# Fitting a nanobody to the periplasmic component of a cobalt transporter

The target is the periplasmic component of an ABC-type Co2+ transport system from Gammaproteobacteria: MKKSILASLLLATAVSAPALAHTLWVVPSHFVLSKTGSWVSADISAANMTFVADKGIPVDNVVLYTPDGKKQAIEHKYQGKRKSQVDAELNAEGTYKLELGGPVRFGTMYKVGDERKRLMADKKSRAKELPANATDVVTSQSRSRSVAFITVNKPTSEVLALKNEGLEFKSSVHPADIVAGEPVTFTFLVNGKALAGVELEVSYEGERYRDEAGRVQHKTDATGQFTYTPVEAGVFLIEASYSAKADSELADQIREGLTVTLEAALP

The starting binder is a 117-residue nanobody: EVQLVESGGGLVQPGGSLRLSCVGSGRNFSSLEIGWYRQAPGQEPEFLARILPRRLTNYADSVKGRFTISRDLAKSTVYLQMDYLKPEDTAVYYCNAYSLLDEKTAWGQGTQVTVSS

In silico complex, binder last:
Amino acid sequence: MKKSILASLLLATAVSAPALAHTLWVVPSHFVLSKTGSWVSADISAANMTFVADKGIPVDNVVLYTPDGKKQAIEHKYQGKRKSQVDAELNAEGTYKLELGGPVRFGTMYKVGDERKRLMADKKSRAKELPANATDVVTSQSRSRSVAFITVNKPTSEVLALKNEGLEFKSSVHPADIVAGEPVTFTFLVNGKALAGVELEVSYEGERYRDEAGRVQHKTDATGQFTYTPVEAGVFLIEASYSAKADSELADQIREGLTVTLEAALP
Amino acid sequence: EVQLVESGGGLVQPGGSLRLSCVGSGRNFSSLEIGWYRQAPGQEPEFLARILPRRLTNYADSVKGRFTISRDLAKSTVYLQMDYLKPEDTAVYYCNAYSLLDEKTAWGQGTQVTVSS
């Protein structure tokens, strides 16, 4: 009996995770540059293994914020098979933010008999498309973003400011000032409110060359905080997610996602 | 609340040196960005140098090579070493502290530096 219960729990857990876990990330070629007029390239992919390109995705929604918080046009974009890429010339001193995604999407899941189905509708519009025999109807509001930062000479903070919309983060240490072996405290916020229970996974480059991937899994504490000490110098990824019931005219639940690509410098 | 006290100002001849101190009190001083600014009469404050909590420093072009910012965590103090001083360096010098998490700035009261023969 105990072994059968344990086997059932393990099977349910194993089935629920990998097939839907493609992670979007944005990786700039440089996180710190000393001179204006320099070029940066950024790699963008939806992938299961951190920083191992797998699928190129549309780049229409890539935005580059300049140090003064304005948008800079990205003139050179490419969608390849394994990754997408953008190039930008960085002509101002300060910290830039490169951001992919962000639009809110609605989806309705339901059953007909034992078969699960989905339609692209919110709670108001789903009635036109739901079959009369639909059961277990759940409408979700979803948003996902991927961000990275590039600093030219002078670290600045304008692009680090919260918009109070979606899943966001704050850091105790400027992205350009992160050092291996030194702790960083992150605060995660949903719509401007720091929340406990934000799911976090931290991974770092080189997973396929290690016996163990070395990922760290946590949740934010009562103040919305999580403290992480990078193990070694290099590029690492924070994947944050939050789900909650919603009581709105448009959705039964919300899902917010964020990935943050960061670099820890040598000590 | 962080409180900052500057010291080390005074009268110095052109070509001389001074070391300013910014002593901080309050929780988490070691986690703050500390900057030095100066203001001459009738002018806007001018950024000089900043030291970030872990490794980075940043200097205004006007003082790069002459001014050096450093931190002594045990003493809760940030220094501005000023070398090869010129009459145009005459100003009130301020330190400030910036909390990236809180997005709050605190200023010291300032210390006068006068470069004159």

The site is mostly loops. Its center is the target's stretch from Lys170 to Pro183, which includes the hydrophobic Val173 and Val179 and the acidic Asp177 and Glu182. Beside it lie Asn153 through Ser157, Glu93, and Leu160 on a helix. The nanobody's CDR2 loop starts out against Pro155 and the region around Asp177, while its CDR3 covers Leu160 and Lys170 through His174.

All structures and binding changes here are a computational model's predictions, and none has been measured. Nanobody residues are numbered sequentially, without an antibody scheme. Each round modifies the current lead, the best design up to that point.

## CDR2 along Pro155 and Asp177

Round 1 makes the change L52Y. The binder's Leu52 rests against the target's Pro155, His174 and Asp177. Predicted affinity increases, and the variant becomes the current lead.

Tyr52 keeps Pro155 and Asp177 but leaves His174. Elsewhere in the binder, Pro53 settles against the target's Val173, and Arg50 loses its hydrogen bond to the Pro155 backbone. Aromatic rings often stack well on proline, which may explain the gain.

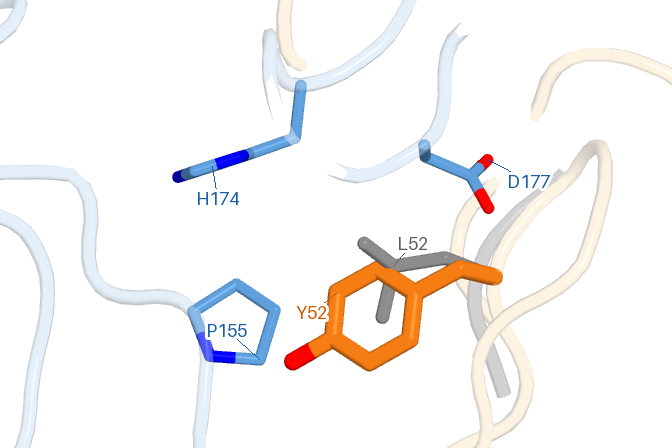
L52Y beside the target's Pro155, His174 and Asp177, with the old side chain in gray, the new one in orange and target residues in blue. These views use one predicted model apiece and draw its polar contacts as dashes; the description keeps to bonds found in a majority of the models.

Round 2 combines Y52G/L100T. The binder's Tyr52 lies on Pro155 and Asp177, and its Leu100, in CDR3, touches the target's Leu160, Val173 and His174. The pair is strongly disfavored by the calculation, which finds no reliable way to place the binder.

Glycine removes a side chain, and threonine puts a shorter, more polar one against a largely hydrophobic patch. Either could be costly, and this round cannot separate them.

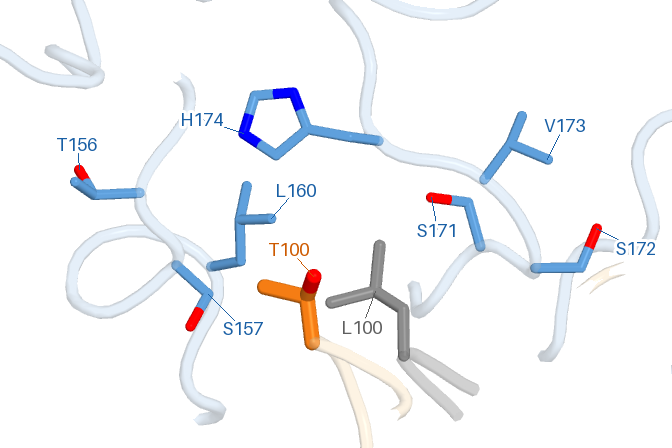
L100T overlaid on the earlier design's pose, near the target's Leu160, Val173 and His174.

Round 3 tries R55E. The binder's Arg55 hydrogen-bonds to the backbone of the target's Ala176, uses its own backbone to bond to Asp177, and leans on Val179 and Ala265. The change is predicted to weaken binding sharply, and no dependable structure of the complex emerges.

A negative charge this close to Asp177 is plausibly repelled, and glutamate also lacks arginine's reach.

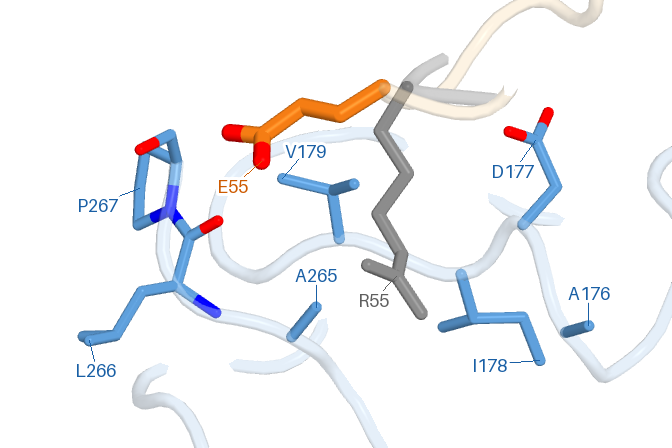
R55E superimposed on the earlier pose, with the target's Ala176, Asp177, Val179 and Ala265.

Round 4 replaces the same arginine, with its contacts to Ala176, Asp177, Val179 and Ala265, through R55G. Predicted affinity drops steeply, and the binder's placement is uncertain.

Glycine is uncharged, so repulsion cannot be the whole story at position 55. The arginine side chain itself seems to contribute, and glycine may also leave the loop too flexible.

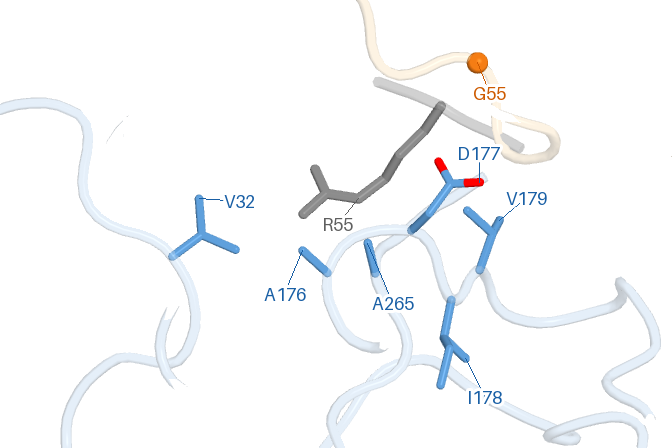
R55G laid over the earlier pose, near the target's Ala176, Asp177, Val179 and Ala265.

Round 5 introduces P53V/E103D. The binder's Pro53 sits on the target's Val173, while its Glu103 only grazes Lys170. The calculation favors the pair, and both changes enter the current lead.

Val53 stays on Val173 and adds a backbone hydrogen bond to Asp177, and Tyr52 now bonds to the backbone of Pro155. Asp103 remains at the fringe of Lys170. Proline has no backbone NH to donate, so valine offers an appealing explanation, although neither change is tested alone.

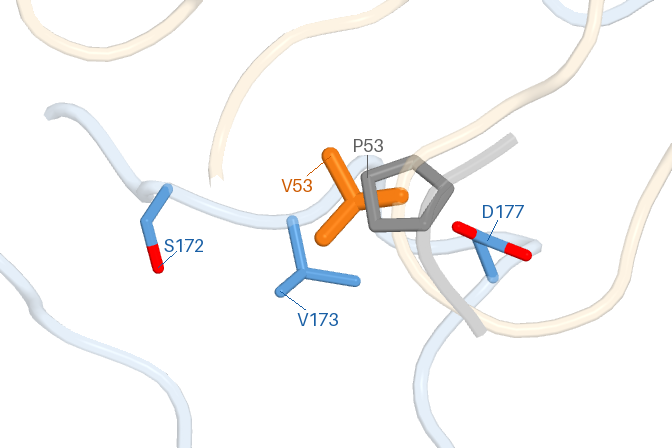
P53V with the target's Ser172, Val173 and Asp177.

Round 6 tests Y52N, at the binder tyrosine that now both covers Pro155 and bonds to its backbone, while also touching Asp177. Binding is predicted to weaken greatly, with no convincing pose.

Asparagine can form hydrogen bonds, but it is probably too short and polar to replace the ring's broad contact.

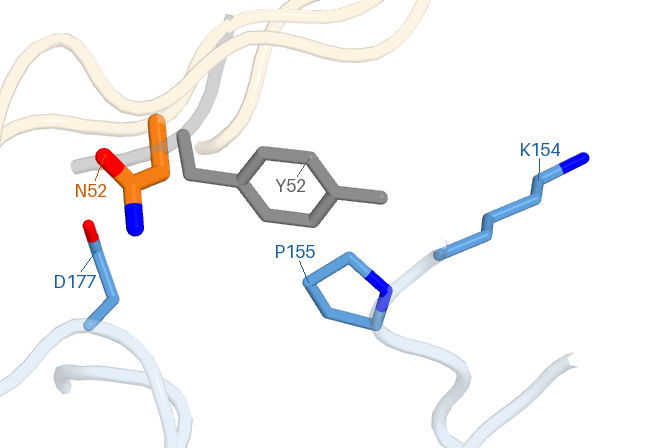
Y52N placed on the earlier pose, beside the target's Lys154, Pro155 and Asp177.

Round 7 makes V53K. The binder's Val53 touches the target's Val173 and bonds to Asp177 through its backbone. This is heavily disfavored by the calculation, and the modelled arrangement cannot be trusted.

Lysine might seem a natural partner for the nearby Asp177 and Glu182. Position 53 faces a hydrophobic side chain, however, and the compact, nonpolar proline and valine probably suit it better than a long, charged residue.

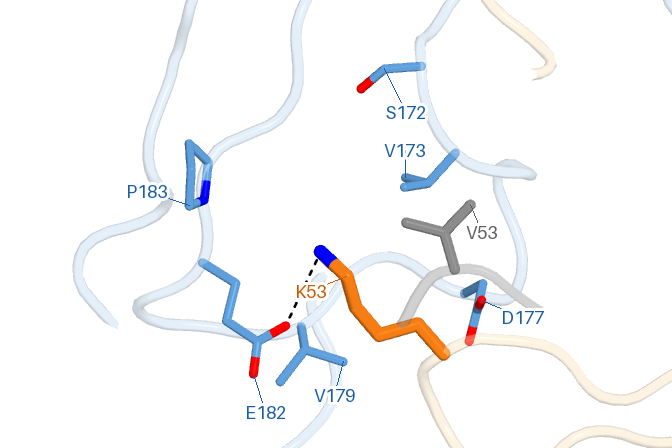
V53K among the target's Val173, Asp177, Val179 and Glu182.

In round 8 the change is R54K. The binder's Arg54 lies against the target's Val173, Asp177, Val179 and Glu182, with hydrogen bonds from its backbone to Asp177 and to the backbone of Pro183. Predicted affinity is essentially unchanged, so the lead keeps arginine.

Lys54 preserves those hydrogen bonds, gives up Val179 and forms a salt bridge with Glu182. Either long, positive side chain appears to suit this acidic corner.

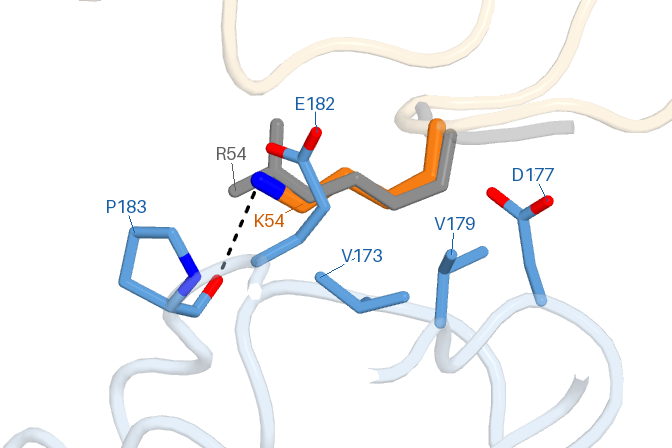
R54K with the target's Val173, Asp177, Val179, Glu182 and Pro183.

## The Asn153 to Ser157 segment and its neighbors

Round 9 brings N58Y. The binder's Asn58 touches only the target's Lys154. The change is predicted to strengthen binding, and Tyr58 joins the current lead.

The tyrosine spreads across the target's Glu93, Asn153 and Lys154 and hydrogen-bonds to Glu93. Its ring probably helps by covering surface that asparagine cannot reach.

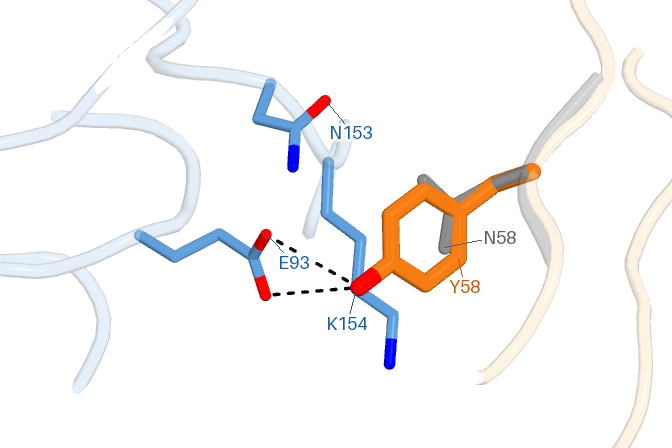
N58Y next to the target's Glu93, Asn153 and Lys154.

Round 10 tries Y52R, replacing the binder ring that bonds to Pro155 and rests on both that proline and Asp177. Predicted affinity falls a long way, and the model cannot settle on a bound arrangement.

Arginine is large and could in principle pair with Asp177, so size and complementary charge seem insufficient here. Leucine and tyrosine, the residues that give a credible complex, both present an uncharged, largely hydrophobic surface to Pro155.

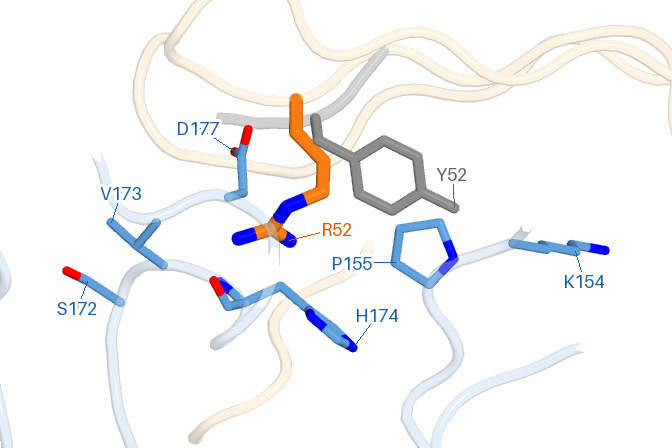
Y52R overlaid on the earlier pose, near the target's Lys154, Pro155, His174 and Asp177.

Round 11 moves to CDR3 with Y98Q. The binder's Tyr98 rests on the target's Ser157. The calculation shows no real preference, and tyrosine stays.

Gln98 only brushes Ser157. Meanwhile the binder's Asp103 gains a salt bridge with Lys170, and its Leu100 slips off Val173. These shifts may offset one another, or the Ser157 contact may simply matter little.

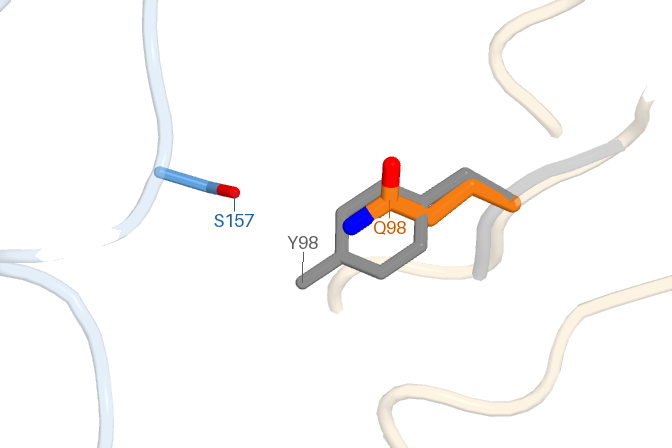
Y98Q beside the target's Ser157.

Round 12 pairs Y52R/Y58N. The binder's Tyr52 holds Pro155 and Asp177, while its Tyr58 bonds to Glu93 and covers Asn153 and Lys154. The combination is predicted to weaken binding severely and yields no trustworthy pose.

Y52R does as much by itself in round 10, and Y58N reverses the gain of round 9. The result agrees with both rounds but says little new about position 58.

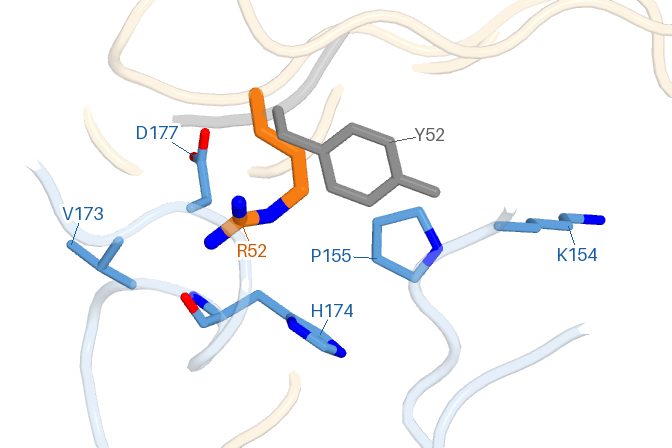
Y52R set on the earlier pose, with the target's Lys154, Pro155, Val173, His174 and Asp177.

## The CDR2 tip at Val179 and Glu182

Round 13 combines R54K/R55W. In the current lead, the binder's Arg54 touches Val173, Asp177 and Glu182 and bonds to the Pro183 backbone, while its Arg55 leans on Val179. Both bond to Asp177 through their backbones. Predicted affinity decreases, and the arginines are retained.

Lys54 again forms a salt bridge with Glu182, and Trp55 makes the same contacts as the arginine it replaces, so the contacts do not explain the loss. Because R54K alone was neutral in an earlier lead, suspicion falls on R55W. Like glutamate and glycine, tryptophan removes a positive charge near Asp177.

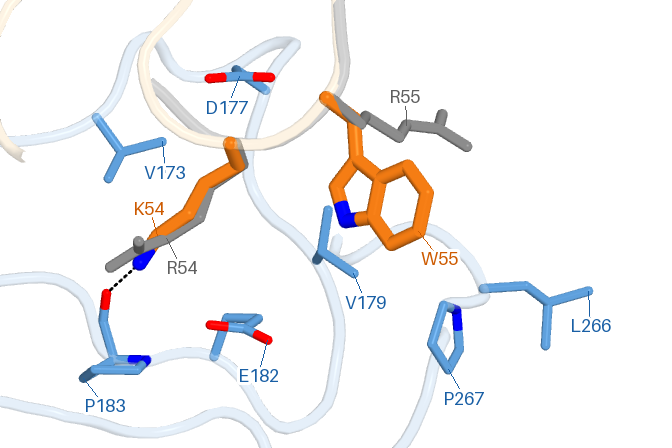
R54K/R55W with the target's Val173, Asp177, Val179, Glu182 and Pro183.

## The Glu93 and Lys154 edge

Round 14 tests Y58W. The binder's Tyr58 lies across the target's Glu93, Asn153 and Lys154 and hydrogen-bonds to Glu93. Predicted affinity holds about steady, and the lead is unchanged.

Trp58 keeps Asn153 and Lys154 but loses Glu93 altogether. That suggests the hydrogen bond is dispensable when a larger ring covers the other residues.

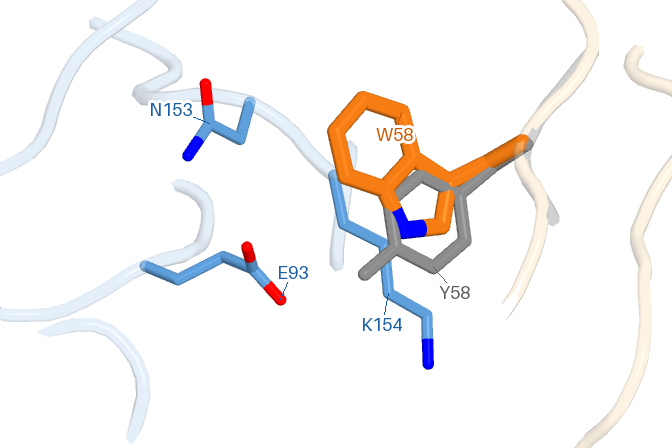
Y58W near the target's Glu93, Asn153 and Lys154.

Round 15 makes Y58Q, at the same tyrosine spanning Glu93, Asn153 and Lys154. This change is disfavored by the calculation and is not carried forward.

Gln58 touches only Lys154, as asparagine did, and a backbone hydrogen bond gained between the binder's Leu101 and the target's Lys170 does not make up the difference. With both amides trailing both rings, aromatic surface is the likely requirement.

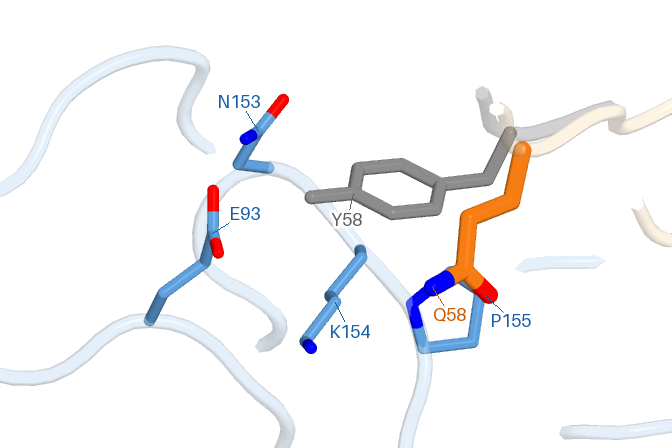
Y58Q with the target's Glu93, Asn153, Lys154 and Pro155.

## The interface as a whole

The best design is the lead from round 9, carrying L52Y/P53V/N58Y/E103D: EVQLVESGGGLVQPGGSLRLSCVGSGRNFSSLEIGWYRQAPGQEPEFLARIYVRRLTYYADSVKGRFTISRDLAKSTVYLQMDYLKPEDTAVYYCNAYSLLDDKTAWGQGTQVTVSS

Its predicted binding is much stronger than that of the starting nanobody, and its interface is modelled with confidence.

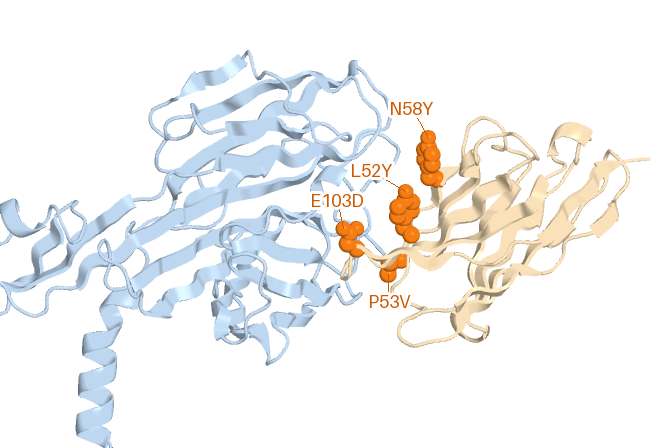
The whole final complex, with the target in pale blue, the binder in pale orange and side chains that differ from the start as orange spheres.

The predictions favor a binder anchored by CDR2, with the backbone of residues 53 through 56 hydrogen-bonding to the target's Asp177. They favor tyrosine at binder position 52 against Pro155, and a compact hydrophobic residue such as valine at 53 against Val173. Position 54 accepts arginine or lysine near Glu182, position 55 does best with arginine, and position 58 calls for tyrosine or tryptophan over Asn153 and Lys154.

In CDR3, Leu100 covers the target's Leu160, Val173 and His174, and Leu101 lies along Lys170 through Ser172 and Thr185, although neither leucine is tested alone. Position 98 tolerates glutamine as well as tyrosine.

The calculation argues against small or charged residues at 52, lysine at 53, giving up the arginine at 55, and amide side chains at 58. A nearby acid on the target is not reason enough to add a positive charge: where the binder faces Pro155 or Val173 from positions 52 and 53, the predictions favor uncharged packing.